# Shaping a minibinder against an ABM domain-containing protein

An exposed methionine, with its flexible, greasy side chain, stood out at the binding site of the target, an ABM domain-containing protein from Actinomycetes. Nearby lay a helix bearing both nonpolar and acidic residues.

Target sequence: MDNHYVVIIPIEIDDESEDAYLAMWQDGAELMAAQPGFVRASMFRTVVPGSRFTLVTVAEWETAGHWAEAMNVCPMLAQRTAVVHASGYEAIRTVLPRSEKGGTRTAG

Starting binder, 80 residues: SELEAFVANFEEQEALILEQLKISKAKAEKSGDPADARYYRTLQRFHPNFKAHGMVEYKRIYRKENGLTIEEHEALLAAQ

The predicted pose of the binder on its target:
Amino acid sequence: MDNHYVVIIPIEIDDESEDAYLAMWQDGAELMAAQPGFVRASMFRTVVPGSRFTLVTVAEWETAGHWAEAMNVCPMLAQRTAVVHASGYEAIRTVLPRSEKGGTRTAG
Amino acid sequence: SELEAFVANFEEQEALILEQLKISKAKAEKSGDPADARYYRTLQRFHPNFKAHGMVEYKRIYRKENGLTIEEHEALLAAQ
């Protein structure tokens, strides 16, 4: 299985800025989707009242190298406004549910 | 100030977008590939949304630094 490079982007934004930010995010995600090695991106909204980060992006790339090249080609996608301590991660432990049909391979 | 830093970053980011608009337009015209045309159209939508977000954020930071909206602040200055 794949051990994807995962970029996690916490966003500190108030309600009045959210709609414009999400519109920009959608188009930016579509630009990223045209880049080699892009796997998926999801925008999450908190369901917990009073959370500092009302939005969080999780973007997956096949490798850190693919992510780095995409940022080199499209540097404006490295948006810094409202972003707090974005970073890249790789899984170091994975727990899966018990397999029902012949072994599930565990990444890592 | 936070507002000055925001404006500098906004201008830098917009310059990158404008450069990418030129590059992607030329690529789409040269290749004739529908994927390149779609990329260019997506970037064309991204740019005004970037500006709309920037305007909203500019107003938020302005209010935070001044305690007033831009309109309220200008009204106070005009009253002097």

That methionine, M76, met the binder's first helix, while the second helix ran along the target from D14 to A34. All structures and outcomes here came from computation, not from experiment. Each mutant was made from the best design so far, called the baseline, and its edits were kept only if it improved on that design.

## 1. R45H/N49I/E57R

In the binder's second helix, R45 formed salt bridges with target D27 and E30, N49 hydrogen-bonded to D27, and E57 touched T81. The mutant was predicted to underperform the baseline by a wide margin. It could not be placed reliably on the target, perhaps because D27 lost two polar partners at once.

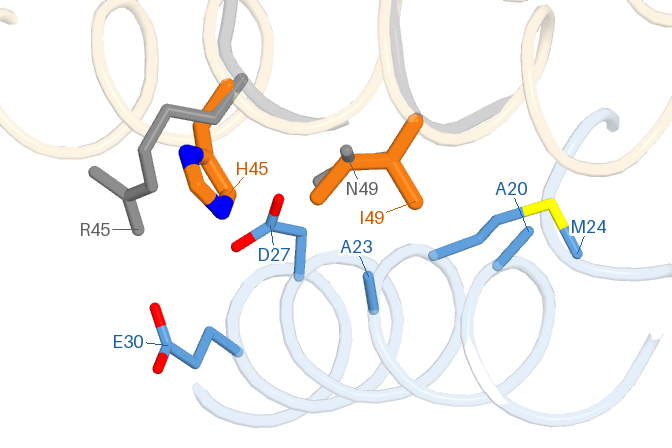
N49I and R45H overlaid on the earlier pose near target A23, M24, D27 and E30, with old side chains gray, new ones orange and target residues blue. The close-ups each come from a single predicted structure, whose polar contacts are dashed; the discussion ignores those that don't recur across predictions.

## 2. Q13T/F46W

Binder Q13, in the first helix, grazed target M76, while F46, in the second, covered M24, D27, G28 and L31. In the model, this variant seemed to bind less strongly than the baseline. Both new residues packed against M76, but the backbone hydrogen bond from position 46 to D27 disappeared. Tryptophan may have fitted less neatly.

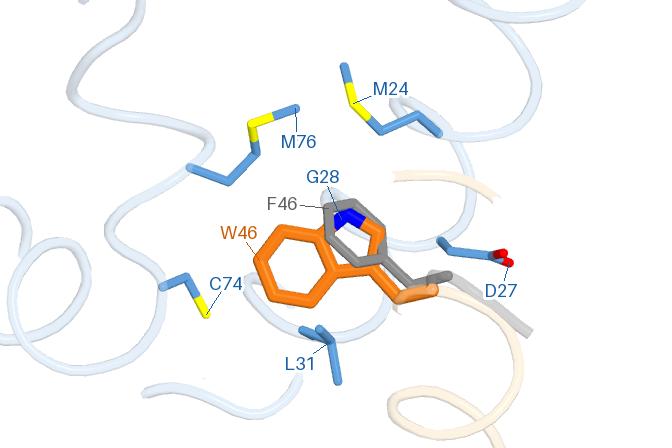
F46W beside target M24, D27, G28, L31 and M76.

## 3. E12A/R45E

Binder E12 had no lasting target contact, whereas R45 paired with D27 and E30. Against the target, the mutant was predicted to perform far worse than the baseline. No dependable binding arrangement emerged, plausibly because glutamate at 45 brought a negative charge up to two others.

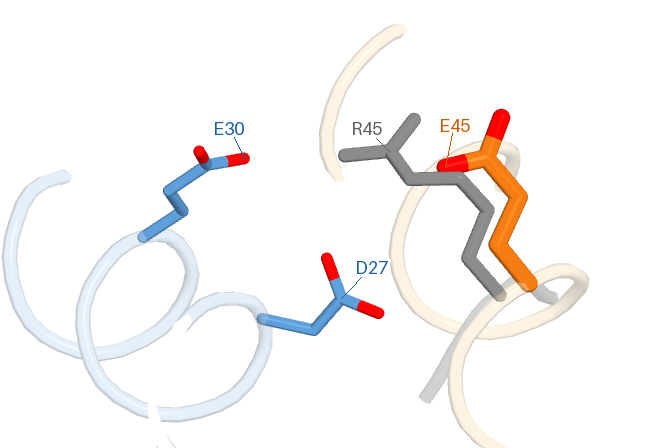
R45E overlaid on the earlier pose beside target D27 and E30.

## 4. I23K/T42I

Binder I23 made no consistent contact, and T42, in the second helix, rested on target D27 and L31. The computed effect on binding was an improvement, making this the new baseline. I42 also reached target E30, and binder R60 gained a salt bridge to D14. Since K23 stayed unengaged, isoleucine's larger nonpolar surface was the likelier cause, though neither edit was tested alone.

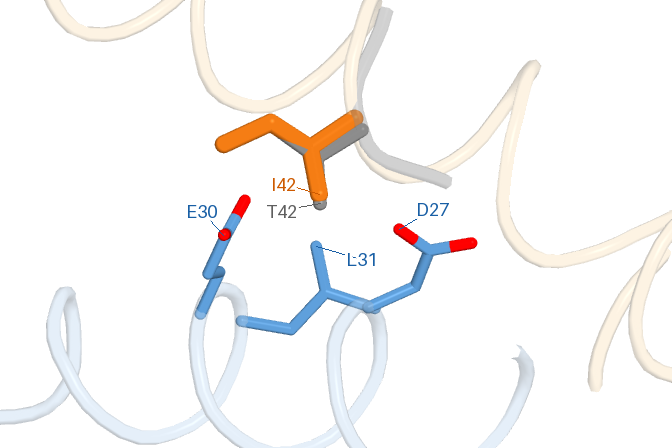
T42I beside target D27, E30 and L31.

## 5. L43F/R45H/F46I

Binder L43 touched target L31, R45 bridged D27 and E30, and F46 lay over the patch around G28. Versus the baseline, the mutant was expected to be a much weaker binder. It had no trustworthy placement, possibly because central packing and charge pairing were disturbed together.

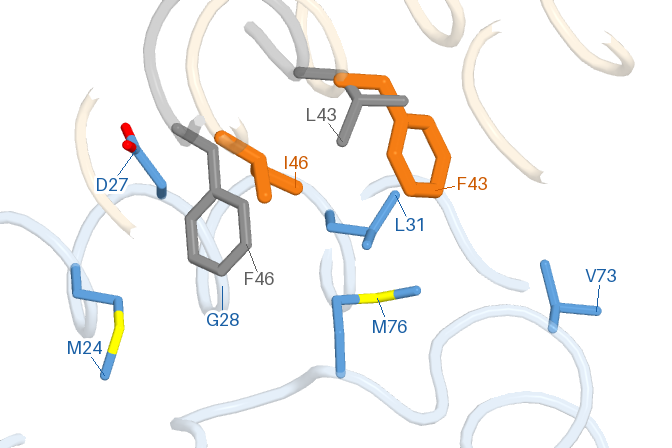
F46I and L43F with target M24, G28, L31 and M76.

## 6. N9E/Q13Y/I17Y

Along the binder's first helix, N9 brushed target R80 and T81, Q13 grazed M76 and its neighbors, and I17 packed against M76. Swapped into the baseline, these edits severely impaired predicted binding. Y13 reached target P75, but E9 and Y17 held no contacts, and binder L16 lost P75 and M76. The bulky rings may have displaced this helix.

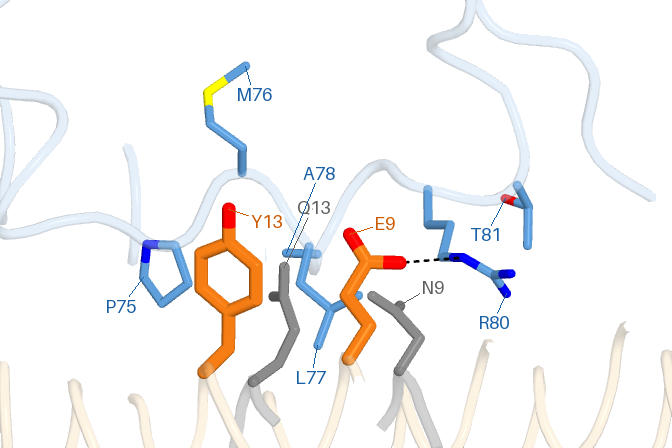
Q13Y and N9E near target P75, M76, R80 and T81.

## 7. N9Y/Q20T/L43W

Binder N9 skimmed target R80 and T81, Q20 touched M76 and hydrogen-bonded to the V73 backbone, and L43 met L31. The mutant was predicted to fall far short of the baseline. No reliable complex was available to explain why, but threonine may have been too short for that bond, or the aromatic rings too large.

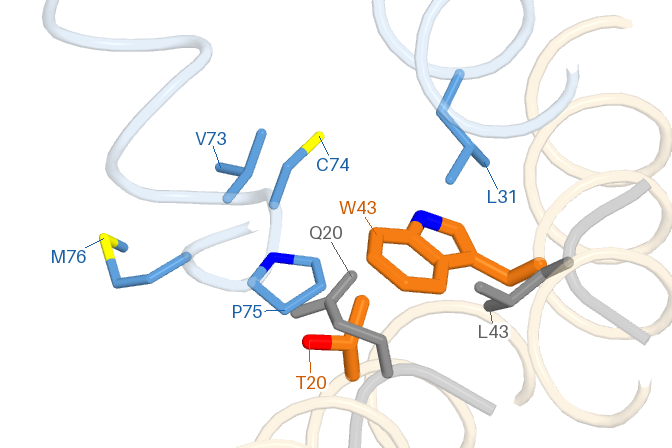
L43W and Q20T with target L31, V73 and M76.

## 8. I17V/I42R

Binder I17 sat against target M76, and I42 against D27, E30 and L31. As modelled, the variant seemed to bind far less strongly than the baseline. R42 gained a salt bridge to E30 but left D27, and although V17 kept M76, binder L16 lost it. The new charge pair apparently could not offset poorer packing.

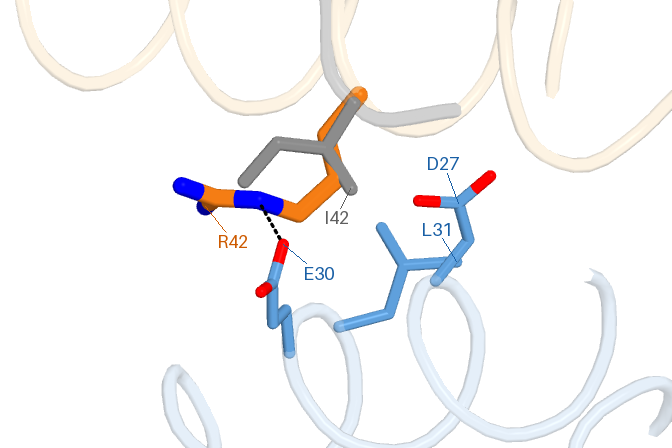
I42R beside target D27, E30 and L31.

## 9. F46K/R63N

Binder F46 covered target M24, D27, G28 and L31, while R63, farther along the same helix, paired with E16. The mutant's predicted performance was far worse than the baseline's. It found no convincing position on the target. Burying lysine's charge in a largely nonpolar patch was probably costly, as was removing a salt bridge.

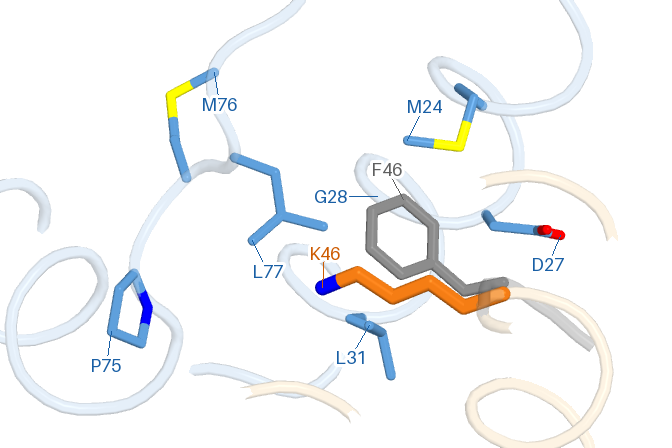
F46K with target M24, D27, G28 and L31.

## 10. Y39I/R60N

Toward opposite ends of the binder's second helix, Y39 packed against target L31 and A34, and R60 touched E16 and salt-bridged D14. The computed effect on binding was a reduction. I39 kept only A34, binder F46 lost L31, and N60 hydrogen-bonded to D14 and S17. Less cover over L31 and the missing charge may both have mattered.

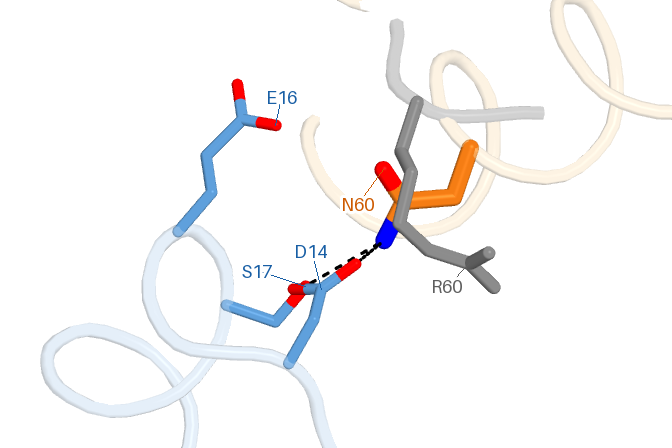
R60N beside target D14, E16 and S17.

## 11. I61V/R63E/L76E

Binder I61 and third-helix L76 had no stable contacts, but R63 formed a salt bridge with target E16. Versus the baseline, the mutant was predicted to be the weaker binder. None of the new residues engaged the target, although binder N9 gained a hydrogen bond to R80. Reversing the charge near E16 was the most plausible cause.

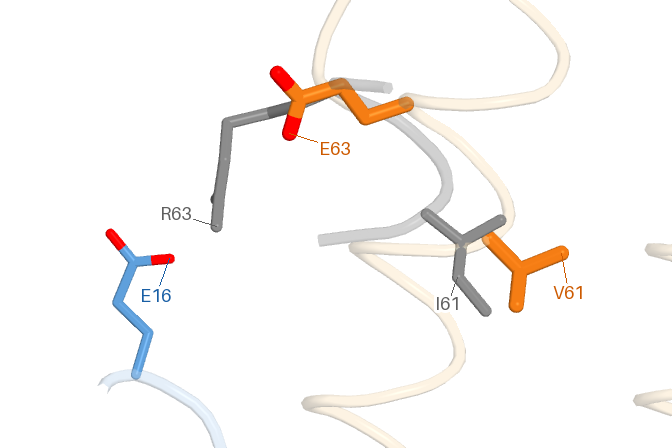
R63E and I61V with target E16.

## 12. L16K/F46H/R63Q

Binder L16 lay on target P75 and M76, F46 covered the G28 patch, and R63 paired with E16. Introduced into the baseline, the edits impaired modelled binding. K16 and Q63 disengaged, H46 kept only M24 and D27, and binder I17 and Q20 lost their contacts too. More polar side chains seemed poorly suited to the two greasy patches.

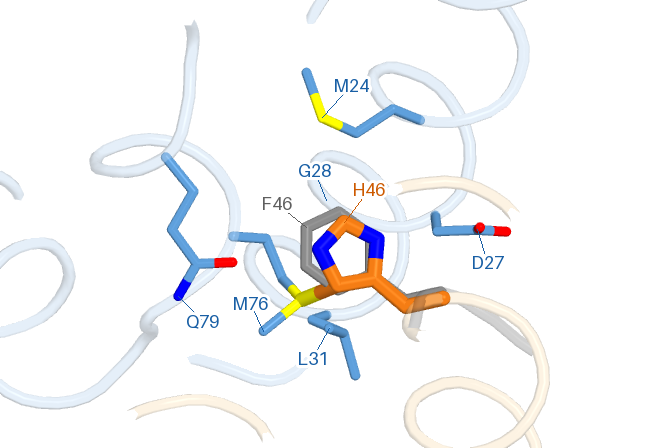
F46H near target M24, D27, G28 and L31.

## 13. Q13M/V56I

Binder Q13 lightly touched target M76, A78 and R80, and V56, in the second helix, rested on S17. The mutant was predicted to roughly match the baseline and was not kept. M13 packed against M76 and Q79, and I56 against E16 and S17. The contacts did not explain why this extra packing brought no gain.

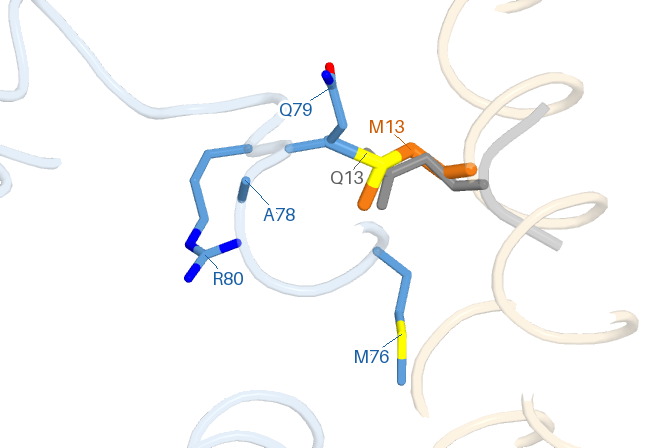
Q13M near target M76, A78, Q79 and R80.

## 14. F6L/Q13M/H53F

Binder F6 had no persistent contact in this baseline, Q13 grazed target M76, and H53, in the second helix, sat on A20, Y21 and M24. In the model, the variant seemed to bind more strongly, and it became the baseline. F53 kept histidine's partners and added target I13 and T81, while L6 stayed free and M13 only brushed M76. Q13M had already appeared in a neutral mutant, so better filling of a nonpolar pocket by F53 was the likeliest, though unproven, explanation.

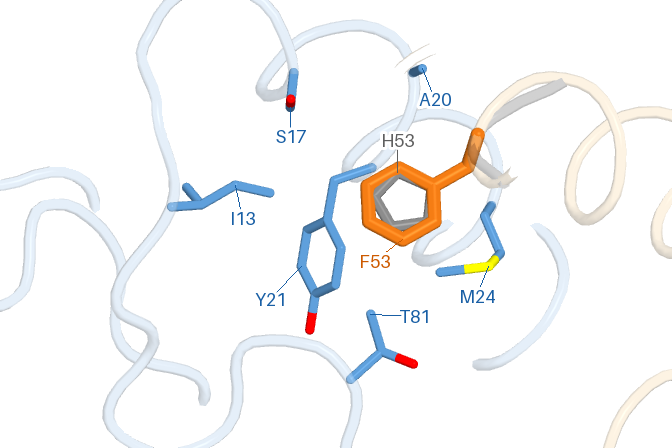
H53F among target I13, A20, Y21, M24 and T81.

## 15. A52K/G54Y/M55D

Binder A52, G54 and M55 flanked F53 without consistently touching the target. The mutant was predicted to perform better than the baseline, and all three edits were carried forward. Y54 hydrogen-bonded to target Q79 and T81, K52 skimmed A20, and D55 remained free. Tyrosine's reach to a loop that glycine had left unengaged may have supplied the gain.

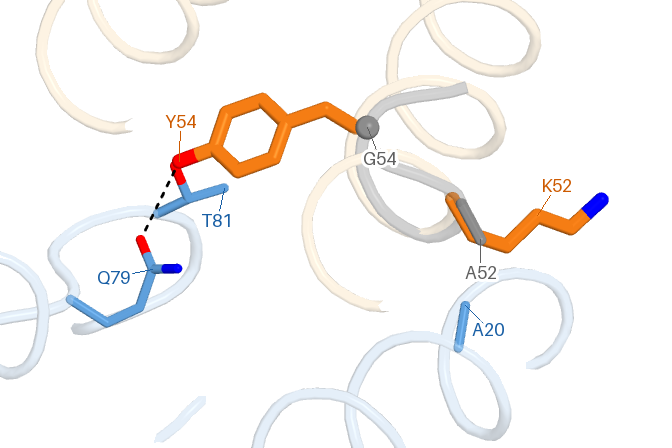
G54Y and A52K near target A20, Q79 and T81.

## 16. Y39W/N49K

Binder Y39 touched target L31 and A34 and hydrogen-bonded to Q35, while N49 touched A23 and hydrogen-bonded to D27. The computed effect on binding was about neutral, so the baseline stood. W39 bonded to the L31 backbone and traded A34 and Q35 for C74 and M76, and K49 salt-bridged D27. Binder F46 gained L77 but lost its backbone bond to D27, so gains and losses may have cancelled.

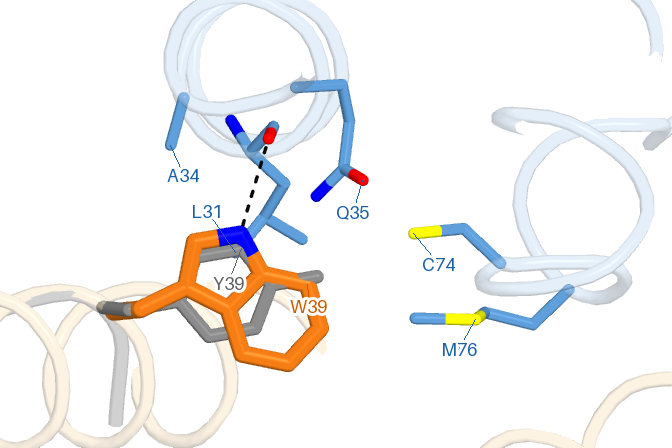
Y39W among target L31, A34, Q35, C74 and M76.

## 17. L43E/R60A

Binder L43 packed against target L31, and R60 against D14 and E16. Swapped into the baseline, the pair weakened predicted binding. E43 touched L31 and M76, and A60 kept only E16. Binder K64 picked up a salt bridge to D14, but binder Q20, F46 and Y54 lost contacts with V73, L31 and Q79, respectively. A carboxylate among greasy residues, the loss of arginine's reach, or both may have loosened the interface.

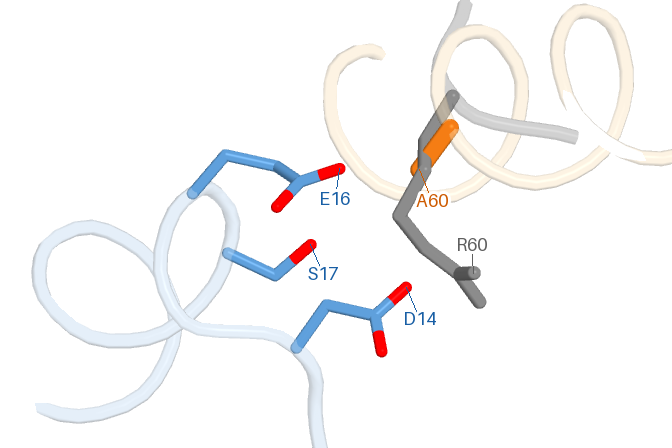
R60A beside target D14, E16 and S17.

## The final design and what the target wanted

The best design was mutant 15, which carried F6L/Q13M/I23K/T42I/A52K/H53F/G54Y/M55D and was predicted to bind far better than the start.

Final sequence: SELEALVANFEEMEALILEQLKKSKAKAEKSGDPADARYYRILQRFHPNFKKFYDVEYKRIYRKENGLTIEEHEALLAAQ

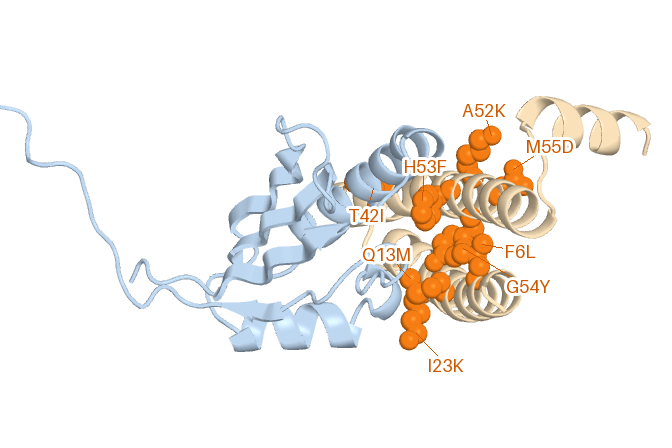
The whole final complex, with the target pale blue, the binder pale orange and side chains that differ from the start as orange spheres.

The predictions favored a nonpolar stripe along the binder's second helix: I42 and L43 against target L31, F46 over M24 and G28, and F53 beside I13 and Y21. An aromatic residue at 39 and a hydrogen-bonding tyrosine at 54 suited its edges. On the first helix, they favored aliphatic L16 and I17 around target M76, with Q20 reaching the V73 backbone.

Around that core, the predictions preferred arginines at binder positions 45, 60 and 63, facing the target's acidic D27, E30, D14 and E16, and a polar partner for D27 at 49. They disfavored mutants that removed those arginines, replaced F46, crowded positions 17 or 43 with rings, or put charges at 16, 42 or 43. Because every mutant combined edits, these preferences for individual positions remained inferences.